# A minibinder interface on a Corynebacterium DUF2993 protein

The target is a DUF2993 domain-containing protein from Corynebacterium, possibly represented here by a single domain. Its site comprises a C-terminal strand and the loop that follows it, together with neighbouring strands and loops bearing aromatic and polar side chains.

Target sequence: MPPQLASTPLALPEIPGLDFEPPAPVEGMGLPSGTTYTVQSDSTALTGNVKLSYVTIDTAQGPRAAIRVDADRVVLDNLRVRFPSSFEGTPDQWQRSGPGVTTTLTGNFHIFVQSMKVTPQIAGIALPVPIELNAEMVGEELAQKLKQVGAGTPDALSENLVMLDGTMETYYISSDIFMGDFLTISE

Starting minibinder, 64 residues: MSRRIERITRDEDGEVIERREGATIEPPSTVTDFVQEPDADPDRYRARFRDGDESVEIIITDEA

A model of the two together, with the target as the first chain:
């Protein structure tokens, strides 16, 4: 079986009550570029086998630390994807769905991010402040942030995760199926 | 300085069967084997989609 070396878990600090298993590599991932783009949404709802992992991925620009999120299904409201311009003064391009319009990714959802800023909603209750994670955080700062997001909790507690007002600096997204009505890419 | 947006559709043999360019491009609304990642070229972004036996790429290129 041709393995796709897409990720290798980073050594995480030991945190009481947390138990991390390294995820299997994502099949078909290949060698991502190592460049990021920005993904935003008003809400992101993940359901089914939700898992957050800190991993290392190989890229065309060398190894990168990444936060990997896996799920069976993801629904994003008001998706906005920014493709930044390399030239100062040149406007960015955006892929947008529009307010109240959902985009659904179903089956073997994987996203690898360099960083994320989200307001988690646990059991219908939004946290009072957003949580920021960066794939290069280590030590006690990482441990505290992981506790706030609920990372390392049993899968039953992570079966339904909603993140409000998300911004993710993203290396790679994949899923078996993508469904998005009314998406446009423009300035 | 400008940005160019292209949508390129290829058949199962890799042959281009459609190429569009514009200031506004619509990606496919439903695809299978979805992958979205930037190109390694810092002046270029690429998203790749598979739709049955066809493939679609969205390419955004910064031009000096």
């Amino acid at each position: 079986m041709p393995p796709q070396l897409a990720s290798t878990p980073l050594a995480l600090p030991e945190i009481p009550g947390l138990d991390f298993e390294p995820p299997a590599p994502v099949e078909g991932m290949g060698l991502p570029s190592g460049t990021t783009y920005t993904v935003q949404s008003d809400s992101t709802a993940l359901t089914g086998n939700v898992k957050l992992s800190y991993v290392t991925i190989d890229t065309a620009q060398g190894p990168r630390a990444a936060i990997r999120v896996d799920a069976d299904r993801v629904v994003l409201d008001n998706l906005r994807v920014r493709f930044p311009s390399s030239f100062e003064g040149t406007p960015d391009q955006w892929q947008r769905s529009g307010p109240g319009v959902t985009t659904t990714l179903t089956g073997n959802f994987h996203i690898f991010v360099q960083s994320m800023k989200v307001t988690p909603q646990i059991a219908g209750i939004a946290l009072p402040v957003p949580i920021e994670l960066n794939a290069e955080m280590v030590g006690e700062e990482l441990a505290q942030k992981l506790k706030q997001v609920g990372a390392g909790t049993p899968d039953a507690l992570s079966e339904n995760l909603v993140m409000l007002d998300g911004t993710m600096e993203t290396y790679y997204i994949s899923s078996d199926i993508f469904m998005g009505d009314f998406l446009t890419i423009s300035e | 300085m400008s940005r160019r947006i292209e949508r390129i559709t290829r058949d199962e043999d890799g042959e281009v069967i459609e190429r569009r360019e514009g200031a506004t491009i619509e990606p496919p609304s439903t695809v299978t084997d979805f992958v979205q990642e930037p190109d390694a070229d810092p002046d270029r972004y690429r998203a790749r989609f598979r739709d049955g036996d066809e493939s679609v790429e969205i390419i955004i290129t910064d031009e000096a």

Structures and binding effects alike are a prediction model's presumably reasonable estimates, and none is measured. Each variant makes replacements in the incumbent, the best binder so far.

## The paired strand and flanking loops

The first variant combines p.Phe34Tyr, p.Glu37Asp and p.Asp62Ser. Binder Phe34 rests against target Leu105, Ile173 and Phe178, binder Glu37 against target Tyr172, and binder Asp62 hydrogen-bonds to target Ser86. Predicted binding is essentially unchanged, and the starting design stays. The new tyrosine and aspartate preserve their predecessors' contacts, while the serine bonds to target Ser85 instead, which may compensate.

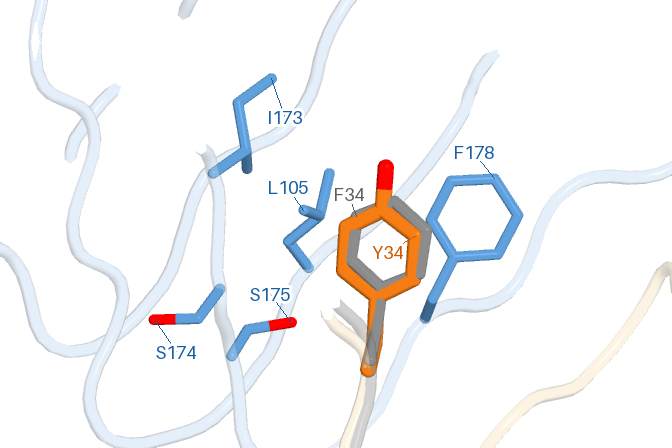
The p.Phe34Tyr replacement, old side chain gray and new orange, with target Leu105, Ile173 and Phe178 in blue. Dashes in these pictures mark polar contacts in a single prediction; a bond that most other predictions lack is treated as absent in the text.

Next come p.Asp43Asn and p.Ala47Gln. The aspartate hydrogen-bonds to target Ser86, whereas the alanine has no persistent contact. The pair is predicted to stabilize the complex and is carried forward. Asparagine keeps the bond, and glutamine forms one with target Gln95. Either the added polar contact or the removal of a charge could be responsible.

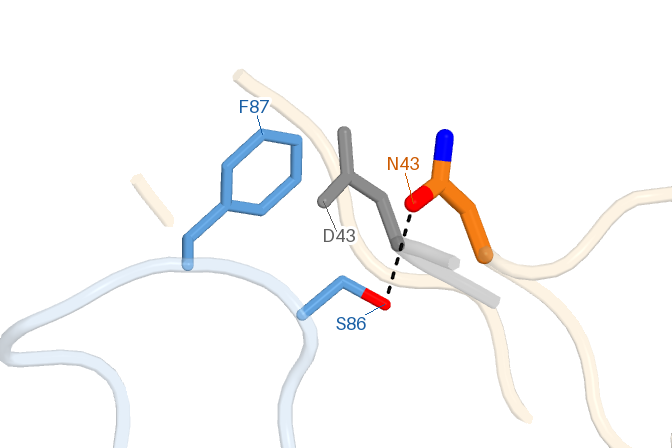
The p.Asp43Asn replacement beside target Ser86 and Phe87.

The replacements p.Glu26Arg, p.Pro38Arg and p.Gln47Met alter residues that contact target Thr184, Tyr37 and Gln95, respectively. This variant is superior by the score and becomes the incumbent. Binder Arg38 bonds to the backbone of target Ser33 and Thr36 and lies against target Thr35, while the other new residues only graze the surface. Unlike proline, arginine has a backbone NH and side-chain donors, making it a plausible, though unisolated, source of the gain.

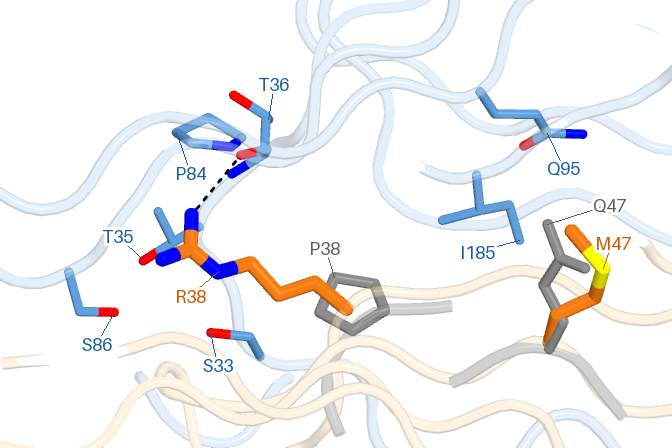
The p.Pro38Arg and p.Gln47Met replacements with target Ser33, Thr35, Thr36 and Gln95.

Another variant joins p.Arg3Gln, p.Val31Tyr and p.Ala64Gln. The arginine bonds to the backbone of target Phe83 and Pro84, the valine touches target Phe178, and the alanine target Phe87. The combination is predicted to diminish binding and is dropped. Binder Gln3 exchanges the bond to target Pro84 for one to Gln93, while the other positions keep their partners. A long, positively charged donor may better suit these backbone carbonyls.

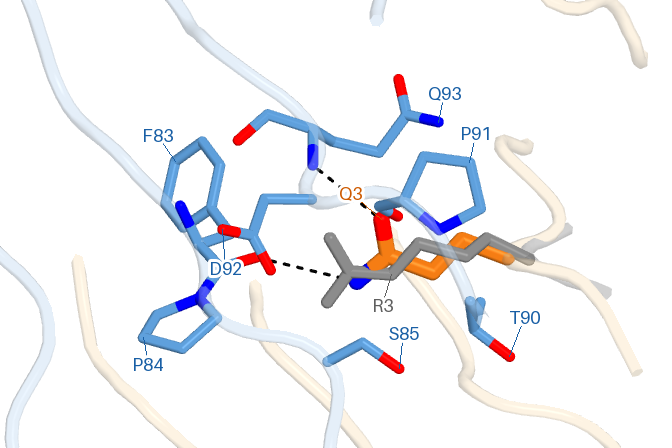
The p.Arg3Gln replacement near target Phe83, Pro84 and Gln93.

## Around target Gln95

With p.Ala23Pro and p.Met47Gln, the residues replaced are an alanine without lasting contacts and a methionine that skims target Gln95 and Ile185. The variant is predicted to boost binding, and both replacements are kept. Glutamine restores the bond to target Gln95, while proline lightly brushes target Gln93, Ile185 and Ser186. The recovered bond, a stiffer binder loop, or both may contribute.

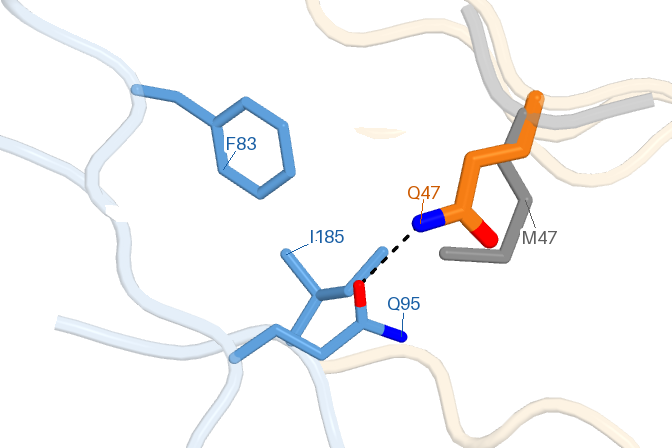
The p.Met47Gln replacement with target Phe83, Gln95 and Ile185.

The pair p.Arg38Met and p.Gln47Glu changes the arginine bonded to target Ser33 and Thr36 and the glutamine bonded to target Gln95. It is inferior by the score, so the incumbent stands. Glutamate retains its predecessor's bond, but methionine lies against target Thr35 and Tyr37 without the arginine's hydrogen bonds. That loss is a likely cost, although the new negative charge may also matter.

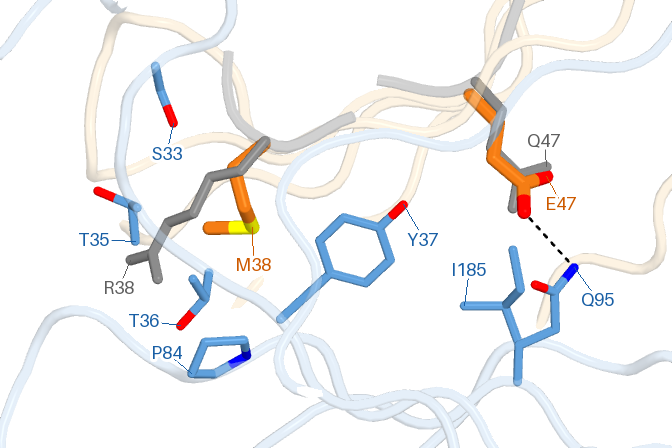
The p.Arg38Met and p.Gln47Glu replacements with target Ser33, Thr35, Thr36, Tyr37 and Gln95.

In the variant carrying p.Gln36Val and p.Gln47Ser, the former glutamine originally touches target Tyr37 and Phe83, and the latter bonds to target Gln95. The change is predicted to destabilize the complex severely and is discarded. Valine preserves the contacts at its position, but serine has no stable partner, and binder Arg3 loses its bonds to target Phe83 and Pro84. Serine is probably too short to bridge the gap, though its share of the decline is unresolved.

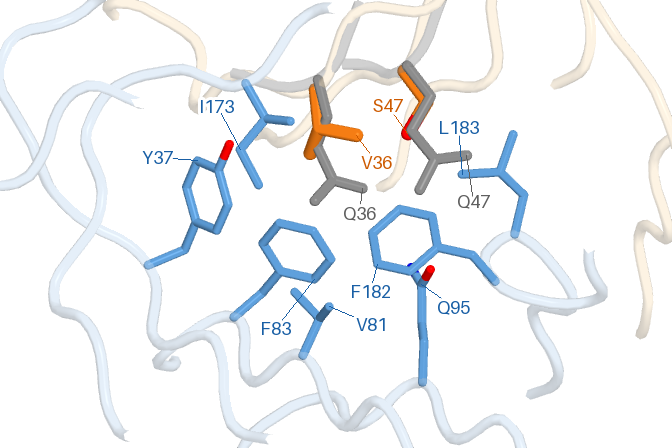
The p.Gln36Val and p.Gln47Ser replacements among target Tyr37, Phe83, Gln95 and Ile173.

## The target's C-terminal segment and the rim

The replacements p.Pro27Trp and p.Phe34Met affect a proline resting on target Leu183 and a phenylalanine against target Leu105 and Phe178. Together they are predicted to diminish binding, and neither is retained. Tryptophan reaches target Phe178 and pairs with the backbone of target Leu183, while methionine loses target Leu105. Since tyrosine earlier kept that contact, an aromatic ring may fill this hydrophobic patch better.

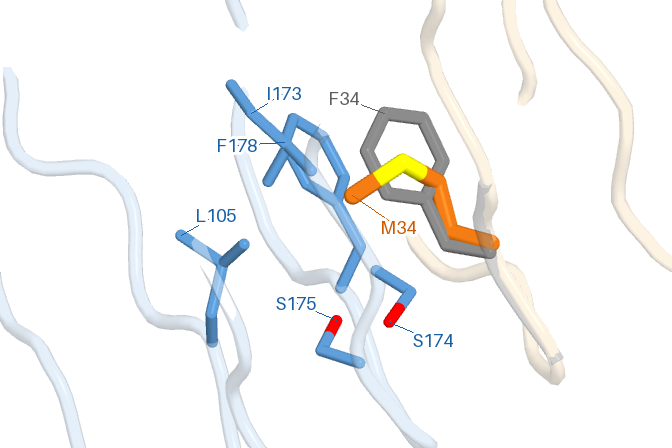
The p.Phe34Met replacement with target Leu105, Ser174 and Phe178.

The next variant pairs p.Ile5Thr with p.Ala40Leu. The isoleucine contacts target Gln93 and Ile185, and the alanine sits just within reach of target Leu31, Pro32, Ser33 and Ala60. The result is far inferior by the score and is set aside. Threonine only grazes target Gln93, leucine meets target Leu31, and binder Asp39 alters its bonding to target Ser33. Lost hydrophobic contact and crowding at the rim are both plausible causes.

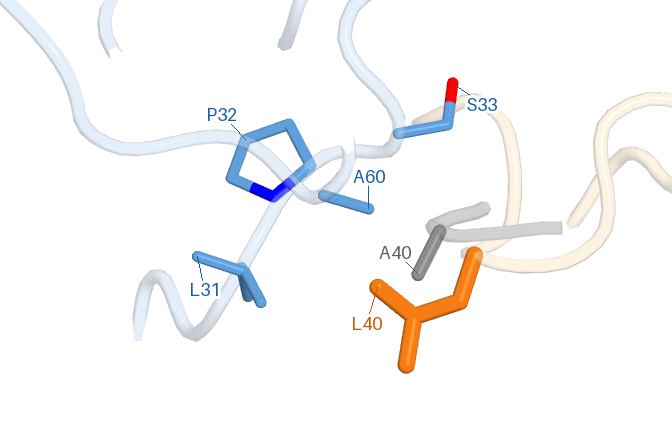
The p.Ala40Leu replacement beside target Leu31, Pro32, Ser33 and Ala60.

For p.Val31Gly and p.Ala64Pro, the original side chains touch target Phe178 and Phe87, respectively. The variant is comparable by the score, leaving the incumbent in place. Glycine keeps the backbone bond to target Phe178, and proline still touches target Phe87. Binder Phe49 now contacts target Phe178, perhaps offsetting the missing valine side chain.

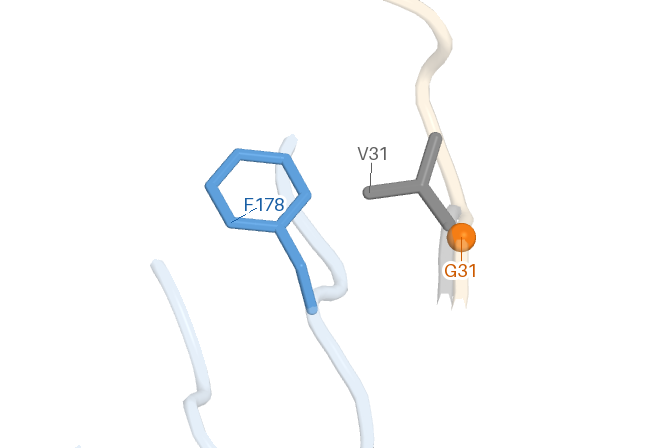
The p.Val31Gly replacement next to target Phe178.

The combination of p.Ile25Trp and p.Val35Phe changes an isoleucine whose backbone pairs with target Ile185 and a valine lying on target Tyr172. It is predicted to destabilize the complex and is not adopted. Phenylalanine adds contact with target Ser174, but tryptophan loses the pairing, and binder Thr24 leaves target Ser186. The bulky indole may displace this binder loop.

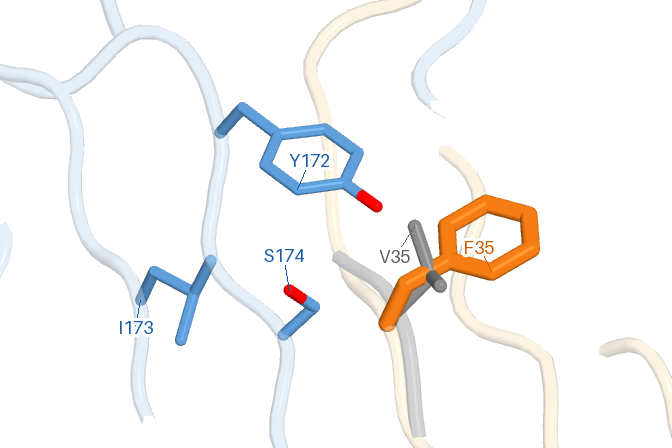
The p.Val35Phe replacement with target Tyr172, Ile173 and Ser174.

Another variant carries p.Ser29Val, p.Thr32Tyr and p.Ala64Met. The serine's backbone pairs with target Gly180, the threonine skims target Asp176 and Ile177, and the alanine touches target Phe87. The set is inferior by the score and is dropped. Valine and methionine keep the earlier partners, and tyrosine settles against target Ile177, so the contacts do not explain the decline.

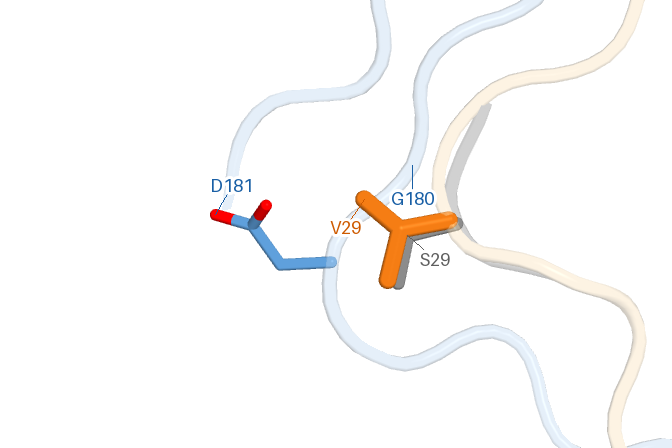
The p.Ser29Val replacement beside target Gly180 and Asp181.

## Target Phe83 and the surrounding loops

The replacements p.Tyr45Arg and p.Asp62Glu both face this region. The tyrosine contacts target Tyr37, Phe83 and Pro84, bonding to the proline's backbone, while the aspartate bonds to the backbone and side chain of target Ser86. The variant is predicted to diminish binding sharply, and the incumbent remains. Arginine keeps target Phe83 and reaches Gln93 and Gln95, but glutamate loses target Ser86, and binder Arg3 loses its backbone partners. The bonding network along this target loop appears to unravel.

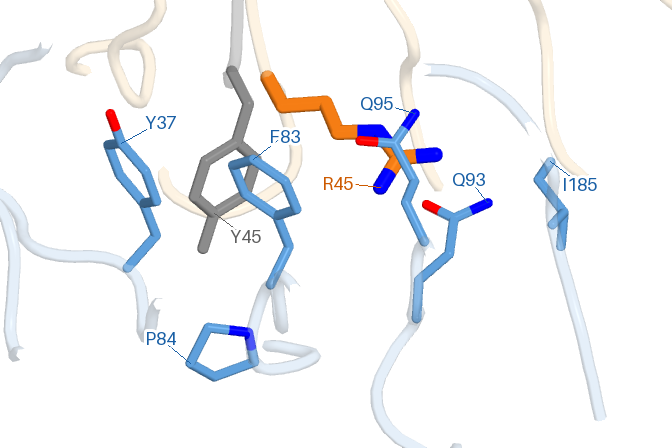
The p.Tyr45Arg replacement among target Tyr37, Phe83, Pro84, Gln93 and Gln95.

With p.Gln47Phe and p.Asp62His, rings replace the side chains bonded to target Gln95 and Ser86. This is predicted to destabilize the complex and is not carried forward. Both rings touch target Phe83, among other residues, yet the original hydrogen bonds vanish, as do those from binder Arg3 to the target backbone. Added packing apparently fails to repay the polar losses.

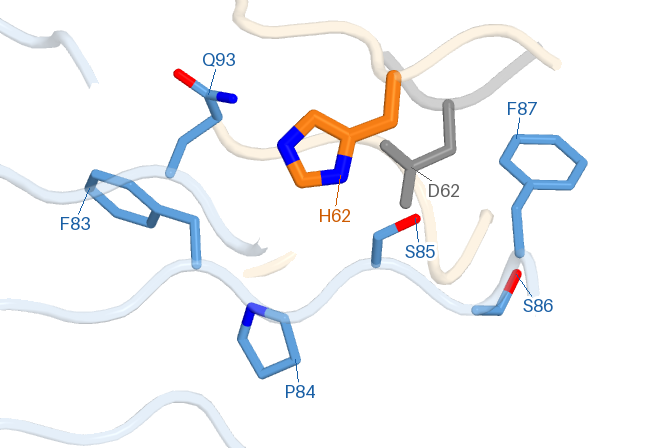
The p.Asp62His replacement with target Phe83, Ser85, Ser86, Phe87 and Gln93.

The pair p.Pro23Leu and p.Ala40Phe alters residues with only glancing contacts, the proline near target Ile185 and Ser186 and the alanine near target Leu31 and Ala60. It is markedly inferior by the score and is discarded. Leucine finds no lasting partner, phenylalanine meets target Ala60, and binder Arg3, Ile5 and Thr24 each lose contact area. Enlarging binder position 40 again accompanies a large decline, suggesting limited room, although losing the proline may also loosen its loop.

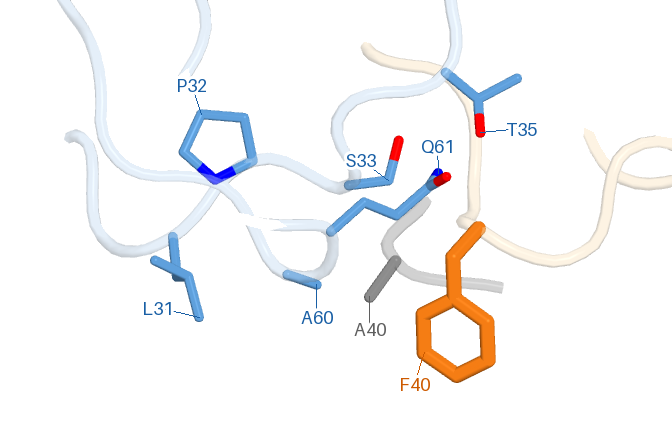
The p.Ala40Phe replacement near target Leu31, Ser33 and Ala60.

## The interface as a whole

The best design is the fifth variant, far superior to the start by the score and with a confidently predicted interface. It carries p.Ala23Pro, p.Glu26Arg, p.Pro38Arg, p.Asp43Asn and p.Ala47Gln.

Final sequence: MSRRIERITRDEDGEVIERREGPTIRPPSTVTDFVQERDADPNRYRQRFRDGDESVEIIITDEA

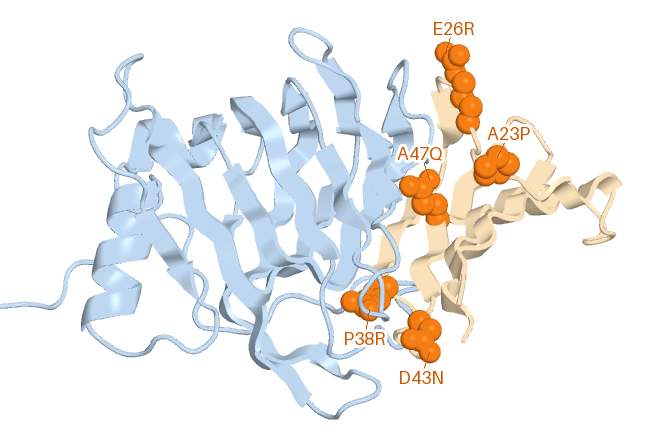
The final complex, with the target pale blue, the binder pale orange and side chains that differ from the start as orange spheres.

The predictions favor a binder whose backbone, at positions 25, 29, 31, 33, 34 and 36, pairs along target Ile173 to Ile185. Hydrophobic support comes from an aromatic residue at binder position 34, against target Leu105 and Phe178, and from binder Ile5 against target Ile185. They also favor well-placed polar groups: binder Arg38 at target Ser33 and Thr36, binder Gln47 at target Gln95, and binder Arg3, Asn43, Tyr45 and Asp62 along target Phe83 to Ser86.

Because replacements are always tested together, individual preferences remain inferences. Binder positions 31 and 64 tolerate glycine and proline in combination, while proline at 23 and a small residue at 40 appear worth keeping. The predictions disfavor bulk at binder positions 25 and 40, a short serine at 47, larger residues at 62, and trading the loop hydrogen bonds for extra packing.